A phenylalanine in a loop between two strands marks this site on succinyl-diaminopimelate desuccinylase from Nautiliaceae, with isoleucines and acidic side chains nearby. The binder is an antibody Fv, numbered sequentially along each chain.

Target sequence, possibly a single domain of the enzyme: MKVYELKKGDKILSGDEILEFEEIRGDKAIFYTSFGIEIEYPDFLNIEEIGEFIKEYYYYKEEDSTPSLF

Starting Fv: VH: QVQLQQSGPGLVKPSQTLSLTCGISGDPSSDGYVLYNWLRQSPSRGLEWLGRTLYQNGWKNDYAVSMKSRITINPDTSRNQFSLQLNSVTPEDTAVYYCARIVVIISGLESTVDSVWGRGTLVTVSS VL: QSVLTQPPSASGTPGQRVTISCSGSSSNIRDNNVNWYQQVPGKPPKLLIYYNKKRHSGVSDRFSGSKSGTSASLAISGLQSEDEADYYCEAWDSSQRVFVFGGGTKLTVL

A model of the two together, with the target as the first chain:
Amino acid sequence: MKVYELKKGDKILSGDEILEFEEIRGDKAIFYTSFGIEIEYPDFLNIEEIGEFIKEYYYYKEEDSTPSLF
Amino acid sequence: QVQLQQSGPGLVKPSQTLSLTCGISGDPSSDGYVLYNWLRQSPSRGLEWLGRTLYQNGWKNDYAVSMKSRITINPDTSRNQFSLQLNSVTPEDTAVYYCARIVVIISGLESTVDSVWGRGTLVTVSS
Amino acid sequence: QSVLTQPPSASGTPGQRVTISCSGSSSNIRDNNVNWYQQVPGKPPKLLIYYNKKRHSGVSDRFSGSKSGTSASLAISGLQSEDEADYYCEAWDSSQRVFVFGGGTKLTVL
Repeated sequence: MKVYELKKGDKILSGDEILEFEEIRGDKAIFYTSFGIEIEYPDFLNIEEIGEFIKEYYYYKEEDSTPSLF
Repeated sequence: QVQLQQSGPGLVKPSQTLSLTCGISGDPSSDGYVLYNWLRQSPSRGLEWLGRTLYQNGWKNDYAVSMKSRITINPDTSRNQFSLQLNSVTPEDTAVYYCARIVVIISGLESTVDSVWGRGTLVTVSS
Repeated sequence: QSVLTQPPSASGTPGQRVTISCSGSSSNIRDNNVNWYQQVPGKPPKLLIYYNKKRHSGVSDRFSGSKSGTSASLAISGLQSEDEADYYCEAWDSSQRVFVFGGGTKLTVL
């Protein structure tokens, strides 16, 4: 799945950071960190090159021992 | 060892502009994102983040939505300081005001945070 | 009214373990990282925990953070008299685009 397919508010877990997708700005995908810092990535990347896609309503376990709805 | 020294008047009349300055001493070296924040604390509203300025290929400002119409945060690198201006104050703006310097270093998948706060400045808005 | 909800007080005796809870929502605690601050009376807040569970430099390993769903928790083991302070949780809130704080918890060491 390409980064430019993200919707505003989508979250990616990237190491210690939870990145929130904001918009495509030119040829860049714009995210906010948990400290509110803007981070840019090329818009042609696959999501897995940045981190792991997460959503509150997925019926997956999170990557770690976080409880799941399953 | 970074230290922050706050200065500014402790009494401001309603409708005037509150102006505070935060000086930075020690070694303000930065291998990451350096965020210069203003916050305030009052008994009625607790701790509130007002906004920040951030150097990332130039200075960028982010303000709390509730404050955007009245707030300005300015860096002054020549004096190694940054300032807060809050326009059109009311008694509801009475609080202890804090500046804070936060450094976020992102290295691959690991991130570290260093946080230093000023001592605070009580600002009373009253006739 | 604070966006994040904390109990207004907590207490313990020296050597005990206490926990301080922080309740929020999906737009802050669940989906964003949580930070914790200690405020000794008359002093500014001091960062204790960031990124949910990482200790700030110089913070004792008696302090630990965790979160599950829309709730976060600060635990203090081996309680000491100098731990008597106010404790605040903080998180980025994606819907409001601001940092939000808890109302604070006054910890008393009996």

All structures and outcomes here are a model's predictions, and none is a laboratory measurement. Each variant is compared with the parent, the best design up to that point.

## Heavy-chain Val104Pro

Heavy-chain Val104Pro, in CDR-H3, ranks worse. The valine lies against target Phe35 and Ile37, whereas the proline variant cannot be placed reliably. Proline restricts the backbone and may distort the loop that presents this hydrophobic contact.

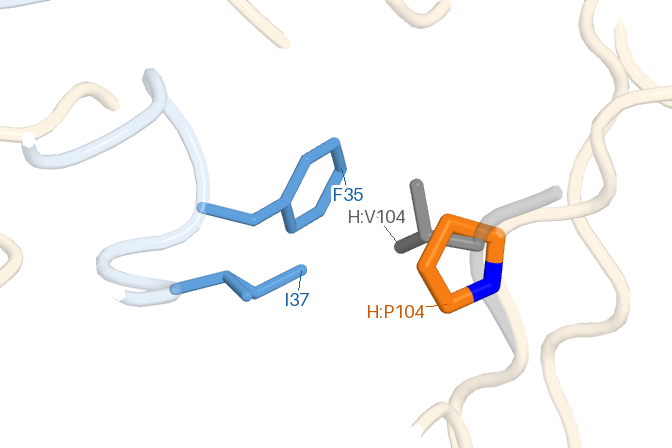
Heavy-chain Val104Pro, overlaid on the parent's pose near target Phe35 and Ile37, with the old side chain gray, the new one orange and target residues blue. In every panel, a dashed line is a polar contact in that particular model; the description keeps to bonds found in a majority of the models.

## Heavy-chain Tyr33Val + light-chain Asp31Lys

Heavy-chain Tyr33Val + light-chain Asp31Lys underperforms badly in silico. In the parent, the tyrosine covers target Ile37, and the aspartate touches target Lys11 while lying near the like-charged Glu56. No dependable pose emerges for the variant. Lost hydrophobic reach or repulsion between lysines could each be responsible.

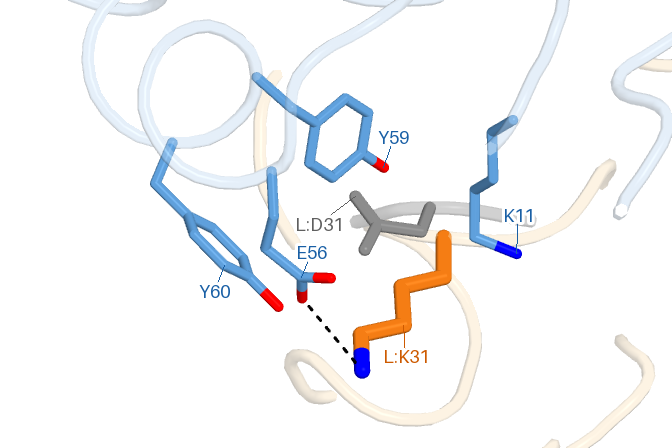
Light-chain Asp31Lys with target Lys11, Glu56, Tyr59 and Tyr60.

## Light-chain Ser26Arg

Light-chain Ser26Arg leaves predicted binding essentially unchanged. Neither side chain in this CDR-L1 position makes lasting contact with the target. Elsewhere, light-chain Trp92 gains contact with target Phe35, while light-chain Asn32 loses its hydrogen bond to target Lys11. The parent stays.

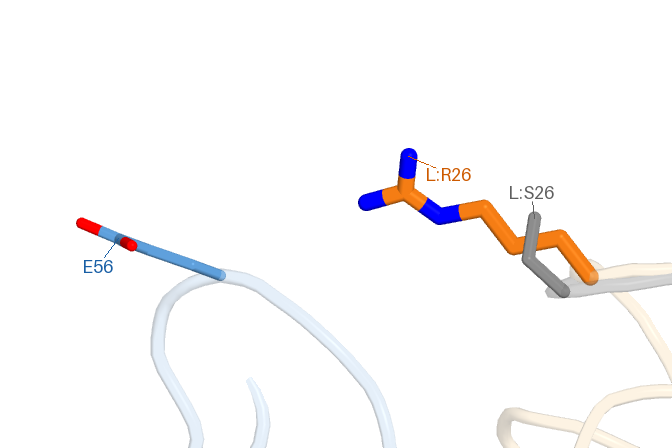
Light-chain Ser26Arg with target Glu56.

## Light-chain Arg30Tyr + Phe99Tyr

Predicted binding is weaker with light-chain Arg30Tyr + Phe99Tyr. The arginine forms a salt bridge with target Glu56, and the phenylalanine rests against target Phe35. The variant's pose is uncertain. It removes a charge and adds a hydroxyl to a nonpolar contact, and these effects cannot be separated.

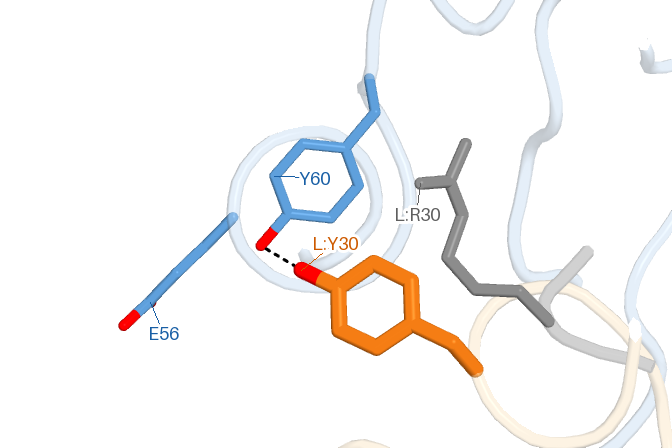
Light-chain Arg30Tyr with target Glu56 and Tyr60.

## Heavy-chain Glu110Asp + light-chain Ser94Phe

Heavy-chain Glu110Asp + light-chain Ser94Phe outperforms the parent in silico and replaces it. In CDR-L3, the serine's hydrogen bonds to target Lys11 and Glu20 give way to a ring lying across Lys11, Glu20 and Thr33. Long charged side chains have nonpolar stems that a ring can cover. In CDR-H3, the glutamate only grazes target Asp16, while the new aspartate sits close to that like charge. The ring seems the likelier source of the gain, though neither mutation is tested alone.

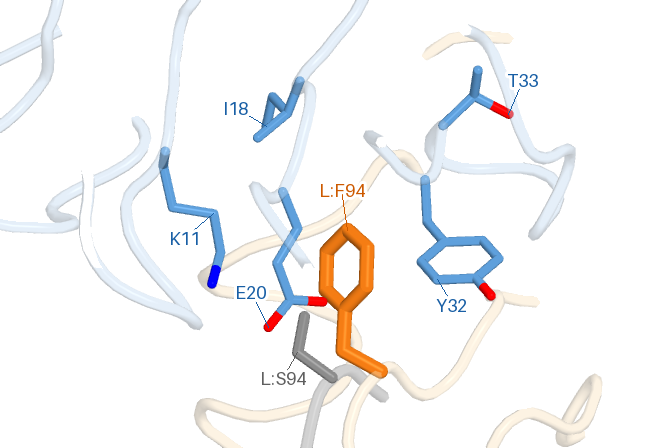
Light-chain Ser94Phe with target Lys11, Ile18, Glu20, Tyr32 and Thr33.

## Heavy-chain Leu109Gly

Heavy-chain Leu109Gly is predicted to be tolerated, but is not adopted. In the current parent, this CDR-H3 leucine only brushes target Asp16, and glycine is similarly marginal at Gly15 and Asp16. The side chain apparently contributes little.

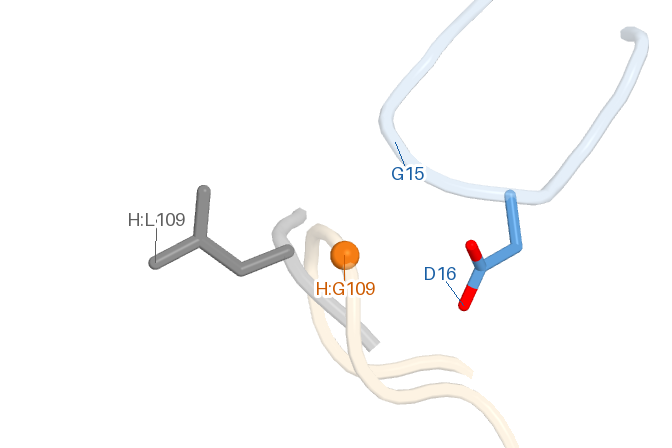
Heavy-chain Leu109Gly with target Gly15 and Asp16.

## Light-chain Arg30Ser

Light-chain Arg30Ser ranks level with the parent, which is retained. The arginine now lies against target Tyr57 and hydrogen-bonds to its backbone. Serine makes no persistent contact, and the pose shifts. Arginine's partner differs between parents, and its removal costs little here, suggesting a dispensable contact.

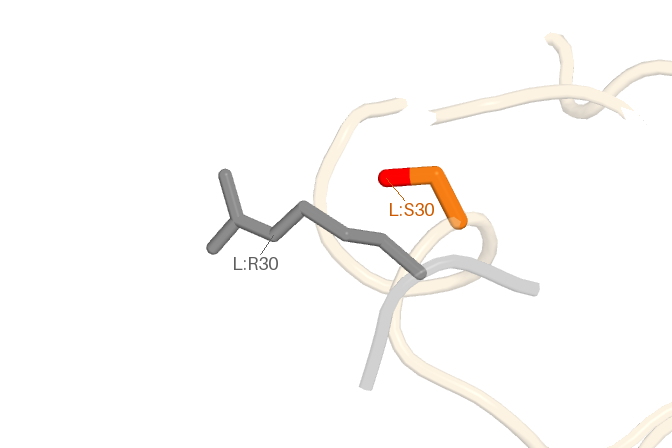
Light-chain Arg30Ser, with the old binder overlaid on the new pose and no target residue near enough to show.

## Light-chain Asn33Thr + Tyr51Lys

Light-chain Asn33Thr + Tyr51Lys is predicted to be severely damaging. The CDR-L1 asparagine hydrogen-bonds to target Ser34 and the Asp16 backbone. The CDR-L2 tyrosine spans target Asp16, Glu17 and Phe35 and hydrogen-bonds to Glu17. With both replaced, the model finds no convincing pose. A lysine near acidic residues looks attractive, but any benefit fails to offset the combined change.

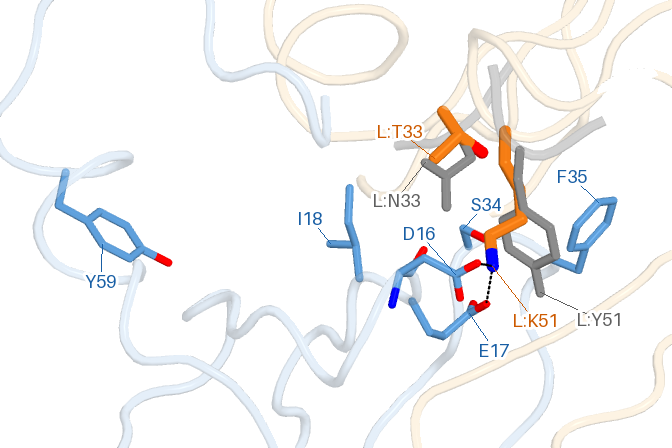
Light-chain Asn33Thr + Tyr51Lys with target Asp16, Glu17, Ile18, Ser34 and Phe35.

## Light-chain Lys53Tyr

Light-chain Lys53Tyr is neutral in silico and is not carried forward. The CDR-L2 lysine has no stable target partner, while tyrosine hydrogen-bonds to target Asp16 and leans on Tyr60. These added contacts do not explain the unchanged ranking.

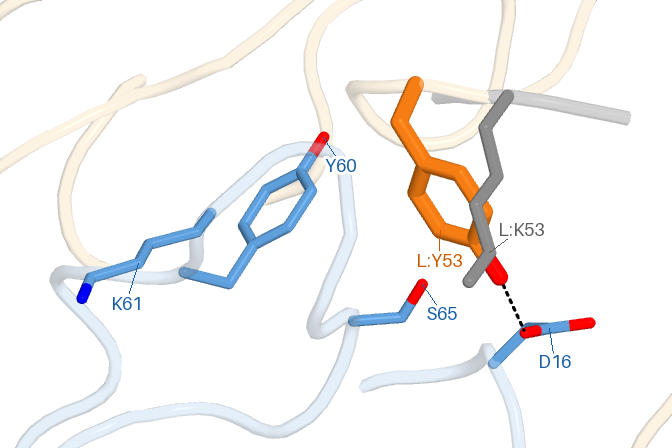
Light-chain Lys53Tyr with target Asp16, Tyr60, Lys61 and Ser65.

## Light-chain Asp31Asn

With light-chain Asp31Asn, predicted binding is about the same, so the aspartate remains. Both side chains touch target Lys11, and asparagine also reaches Tyr57. A negative charge therefore seems optional here, although this says little about the positive charge tried earlier.

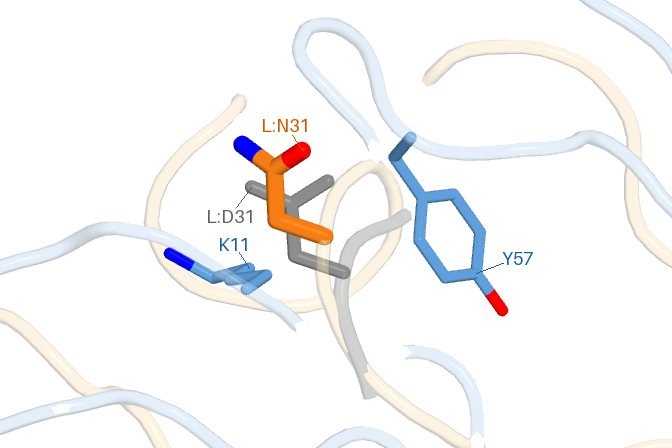
Light-chain Asp31Asn with target Lys11 and Tyr57.

## Light-chain Asn32Gly

Predicted binding is stronger with light-chain Asn32Gly, which becomes the parent. The CDR-L1 asparagine sits against target Ser34, whereas glycine only skims Ile18 and Tyr58. The gains appear nearby: light-chain Asn33 adds a hydrogen bond to target Glu17, and light-chain Phe94 reaches target Ser34. Removing the side chain may give these residues room to settle.

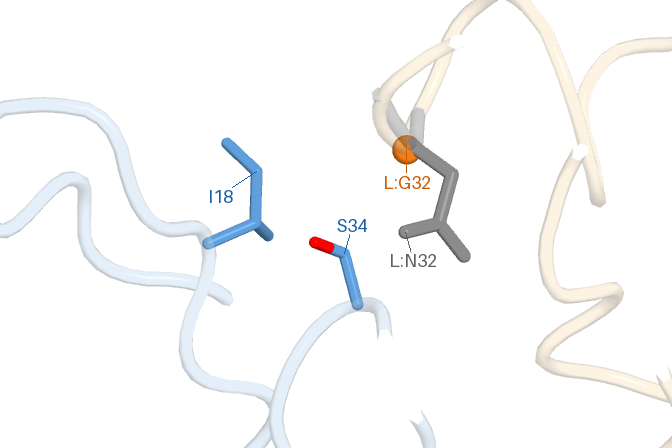
Light-chain Asn32Gly with target Ile18 and Ser34.

## Heavy-chain Val104Phe + light-chain Trp92Tyr

Heavy-chain Val104Phe + light-chain Trp92Tyr ranks far worse. The phenylalanine keeps valine's contacts with target Phe35 and Ile37 and adds Thr33. The tyrosine, like the CDR-L3 tryptophan, meets target Ser34, Phe35 and Gly36. However, the pose shifts, and heavy-chain Ser111 loses its backbone hydrogen bond to target Asp16. Either size change might spoil the fit around Phe35, even with the same partners in reach.

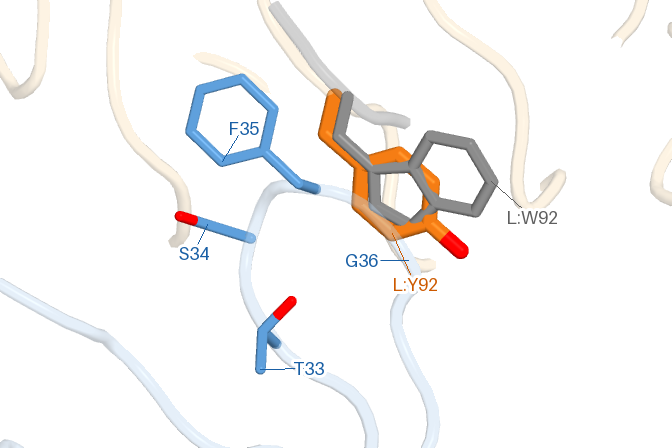
Light-chain Trp92Tyr with target Thr33, Ser34, Phe35 and Gly36.

## Heavy-chain Val113Leu + light-chain Phe94Leu

Heavy-chain Val113Leu + light-chain Phe94Leu underperforms in silico. The CDR-H3 valine touches target Phe35, a contact that leucine does not maintain. The phenylalanine covers target Lys11, Ile18, Glu20, Thr33 and Ser34, while its replacement just grazes Glu20 and Thr33. The pose shifts, and heavy-chain Lys60 loses a salt bridge to target Glu38. The result fits a preference for a broad ring at light-chain position 94, but both mutations may contribute.

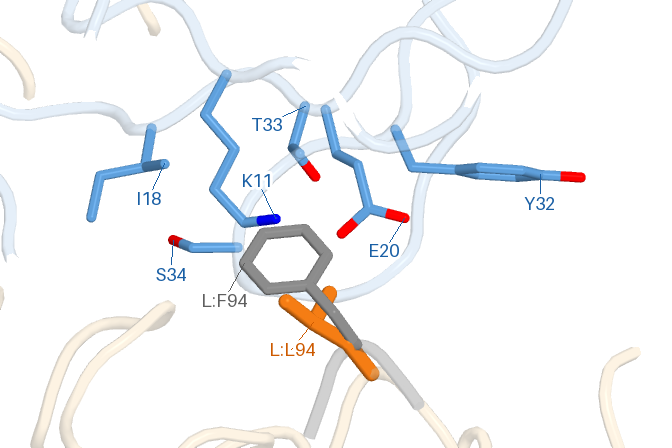
Light-chain Phe94Leu with target Lys11, Ile18, Glu20, Thr33 and Ser34.

## Light-chain Asn33Gly

Light-chain Asn33Gly is predicted to be damaging. The asparagine hydrogen-bonds to target Glu17, Ser34 and the Asp16 backbone. Glycine keeps only a faint contact with Ser34, and the pose moves. An amide can both donate and accept hydrogen bonds, which probably lets it tie these target segments together. The earlier threonine variant is consistent with this.

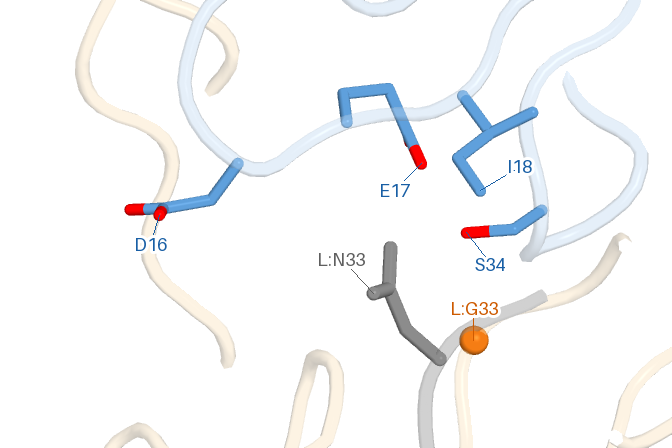
Light-chain Asn33Gly with target Asp16, Glu17, Ile18 and Ser34.

## Light-chain Tyr51Leu

Light-chain Tyr51Leu weakens predicted binding. Leucine still touches target Glu17 and Phe35, but loses tyrosine's contact with Asp16 and its hydrogen bond to Glu17. This mixed acidic and aromatic surface seems to favor a ring with a polar tip, which neither leucine nor the earlier lysine supplies.

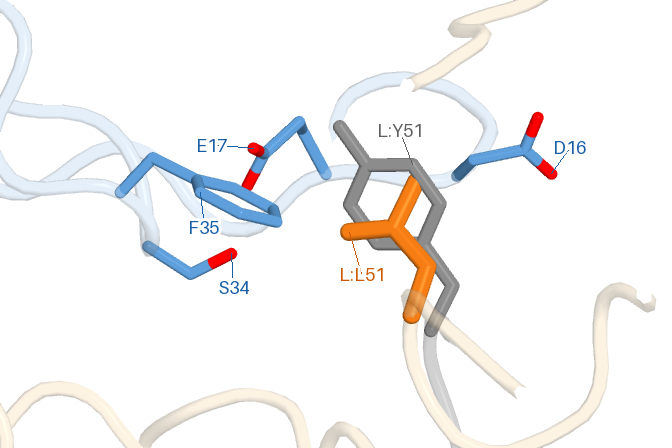
Light-chain Tyr51Leu with target Asp16, Glu17, Ser34 and Phe35.

## Heavy-chain Ser111Leu + light-chain Arg97Asn

Heavy-chain Ser111Leu + light-chain Arg97Asn makes predicted binding much weaker. The CDR-H3 serine's backbone hydrogen bond to target Asp16 is replaced by leucine contact with Glu17. The CDR-L3 arginine, though near the like-charged target Lys8, forms a salt bridge with Glu22 and lies along Tyr32; asparagine holds neither. The pose shifts, and light-chain Phe94 leaves target Lys11 and Ile18. Losing either polar anchor could contribute.

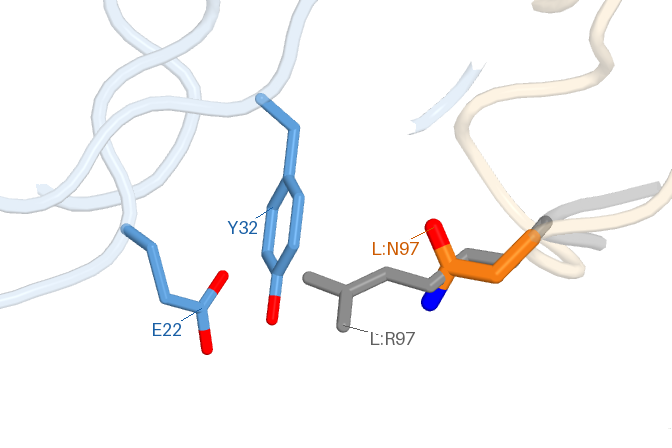
Light-chain Arg97Asn with target Glu22 and Tyr32.

## Light-chain Asn35Tyr

Light-chain Asn35Tyr ranks far below the parent. The CDR-L1 asparagine hardly reaches target Phe35, while tyrosine presses against it and hydrogen-bonds to target Ser34. These contacts look favorable and do not explain the loss, though the larger ring might crowd neighboring binder residues.

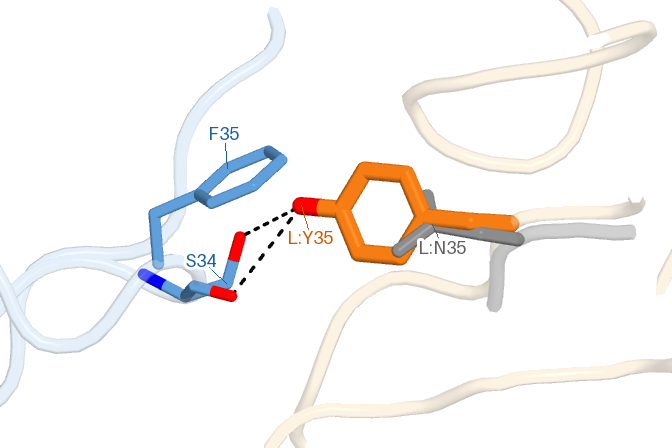
Light-chain Asn35Tyr with target Ser34 and Phe35.

## What the target favors

The best design carries heavy-chain Glu110Asp and light-chain Asn32Gly + Ser94Phe. It ranks far better than the starting Fv, and its modelled interface is of moderate confidence.

Final Fv: VH: QVQLQQSGPGLVKPSQTLSLTCGISGDPSSDGYVLYNWLRQSPSRGLEWLGRTLYQNGWKNDYAVSMKSRITINPDTSRNQFSLQLNSVTPEDTAVYYCARIVVIISGLDSTVDSVWGRGTLVTVSS VL: QSVLTQPPSASGTPGQRVTISCSGSSSNIRDGNVNWYQQVPGKPPKLLIYYNKKRHSGVSDRFSGSKSGTSASLAISGLQSEDEADYYCEAWDFSQRVFVFGGGTKLTVL

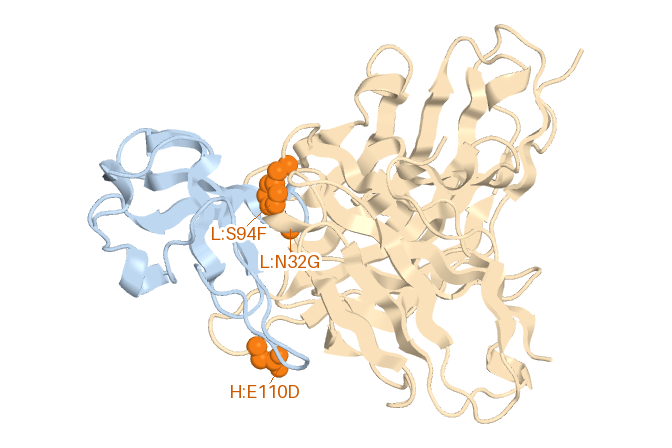
The final complex, with the target pale blue, the binder pale orange and side chains that differ from the start as orange spheres.

The predictions favor a close nonpolar fit around target Phe35 and Ile37, supplied by heavy-chain Tyr33, Leu35, Val104 and Val113 and light-chain Trp92 and Phe99. Support for these comes mostly from contacts and paired mutations. Heavy-chain Arg52 and Gln56 hydrogen-bond to the adjoining target backbone but are untested.

Single mutations give clearer evidence on the light chain. The predictions favor an amide at position 33 for target Asp16, Glu17 and Ser34, tyrosine at 51 for Glu17 and Phe35, and glycine at 32. Paired mutations suggest a broad aromatic ring at light-chain 94, over target Lys11, Ile18 and Glu20. They also support keeping light-chain Arg97 opposite target Glu22 and heavy-chain Ser111 beside target Asp16.

The predictions disfavor proline at heavy-chain 104, tyrosine at light-chain 35, and loss of the hydrogen-bonding groups at light-chain 33 and 51. The single substitutions tried at light-chain 26, 30, 31 and 53 and heavy-chain 109 make little difference. Preserving the fit around target Phe35 appears to matter more than adding contacts.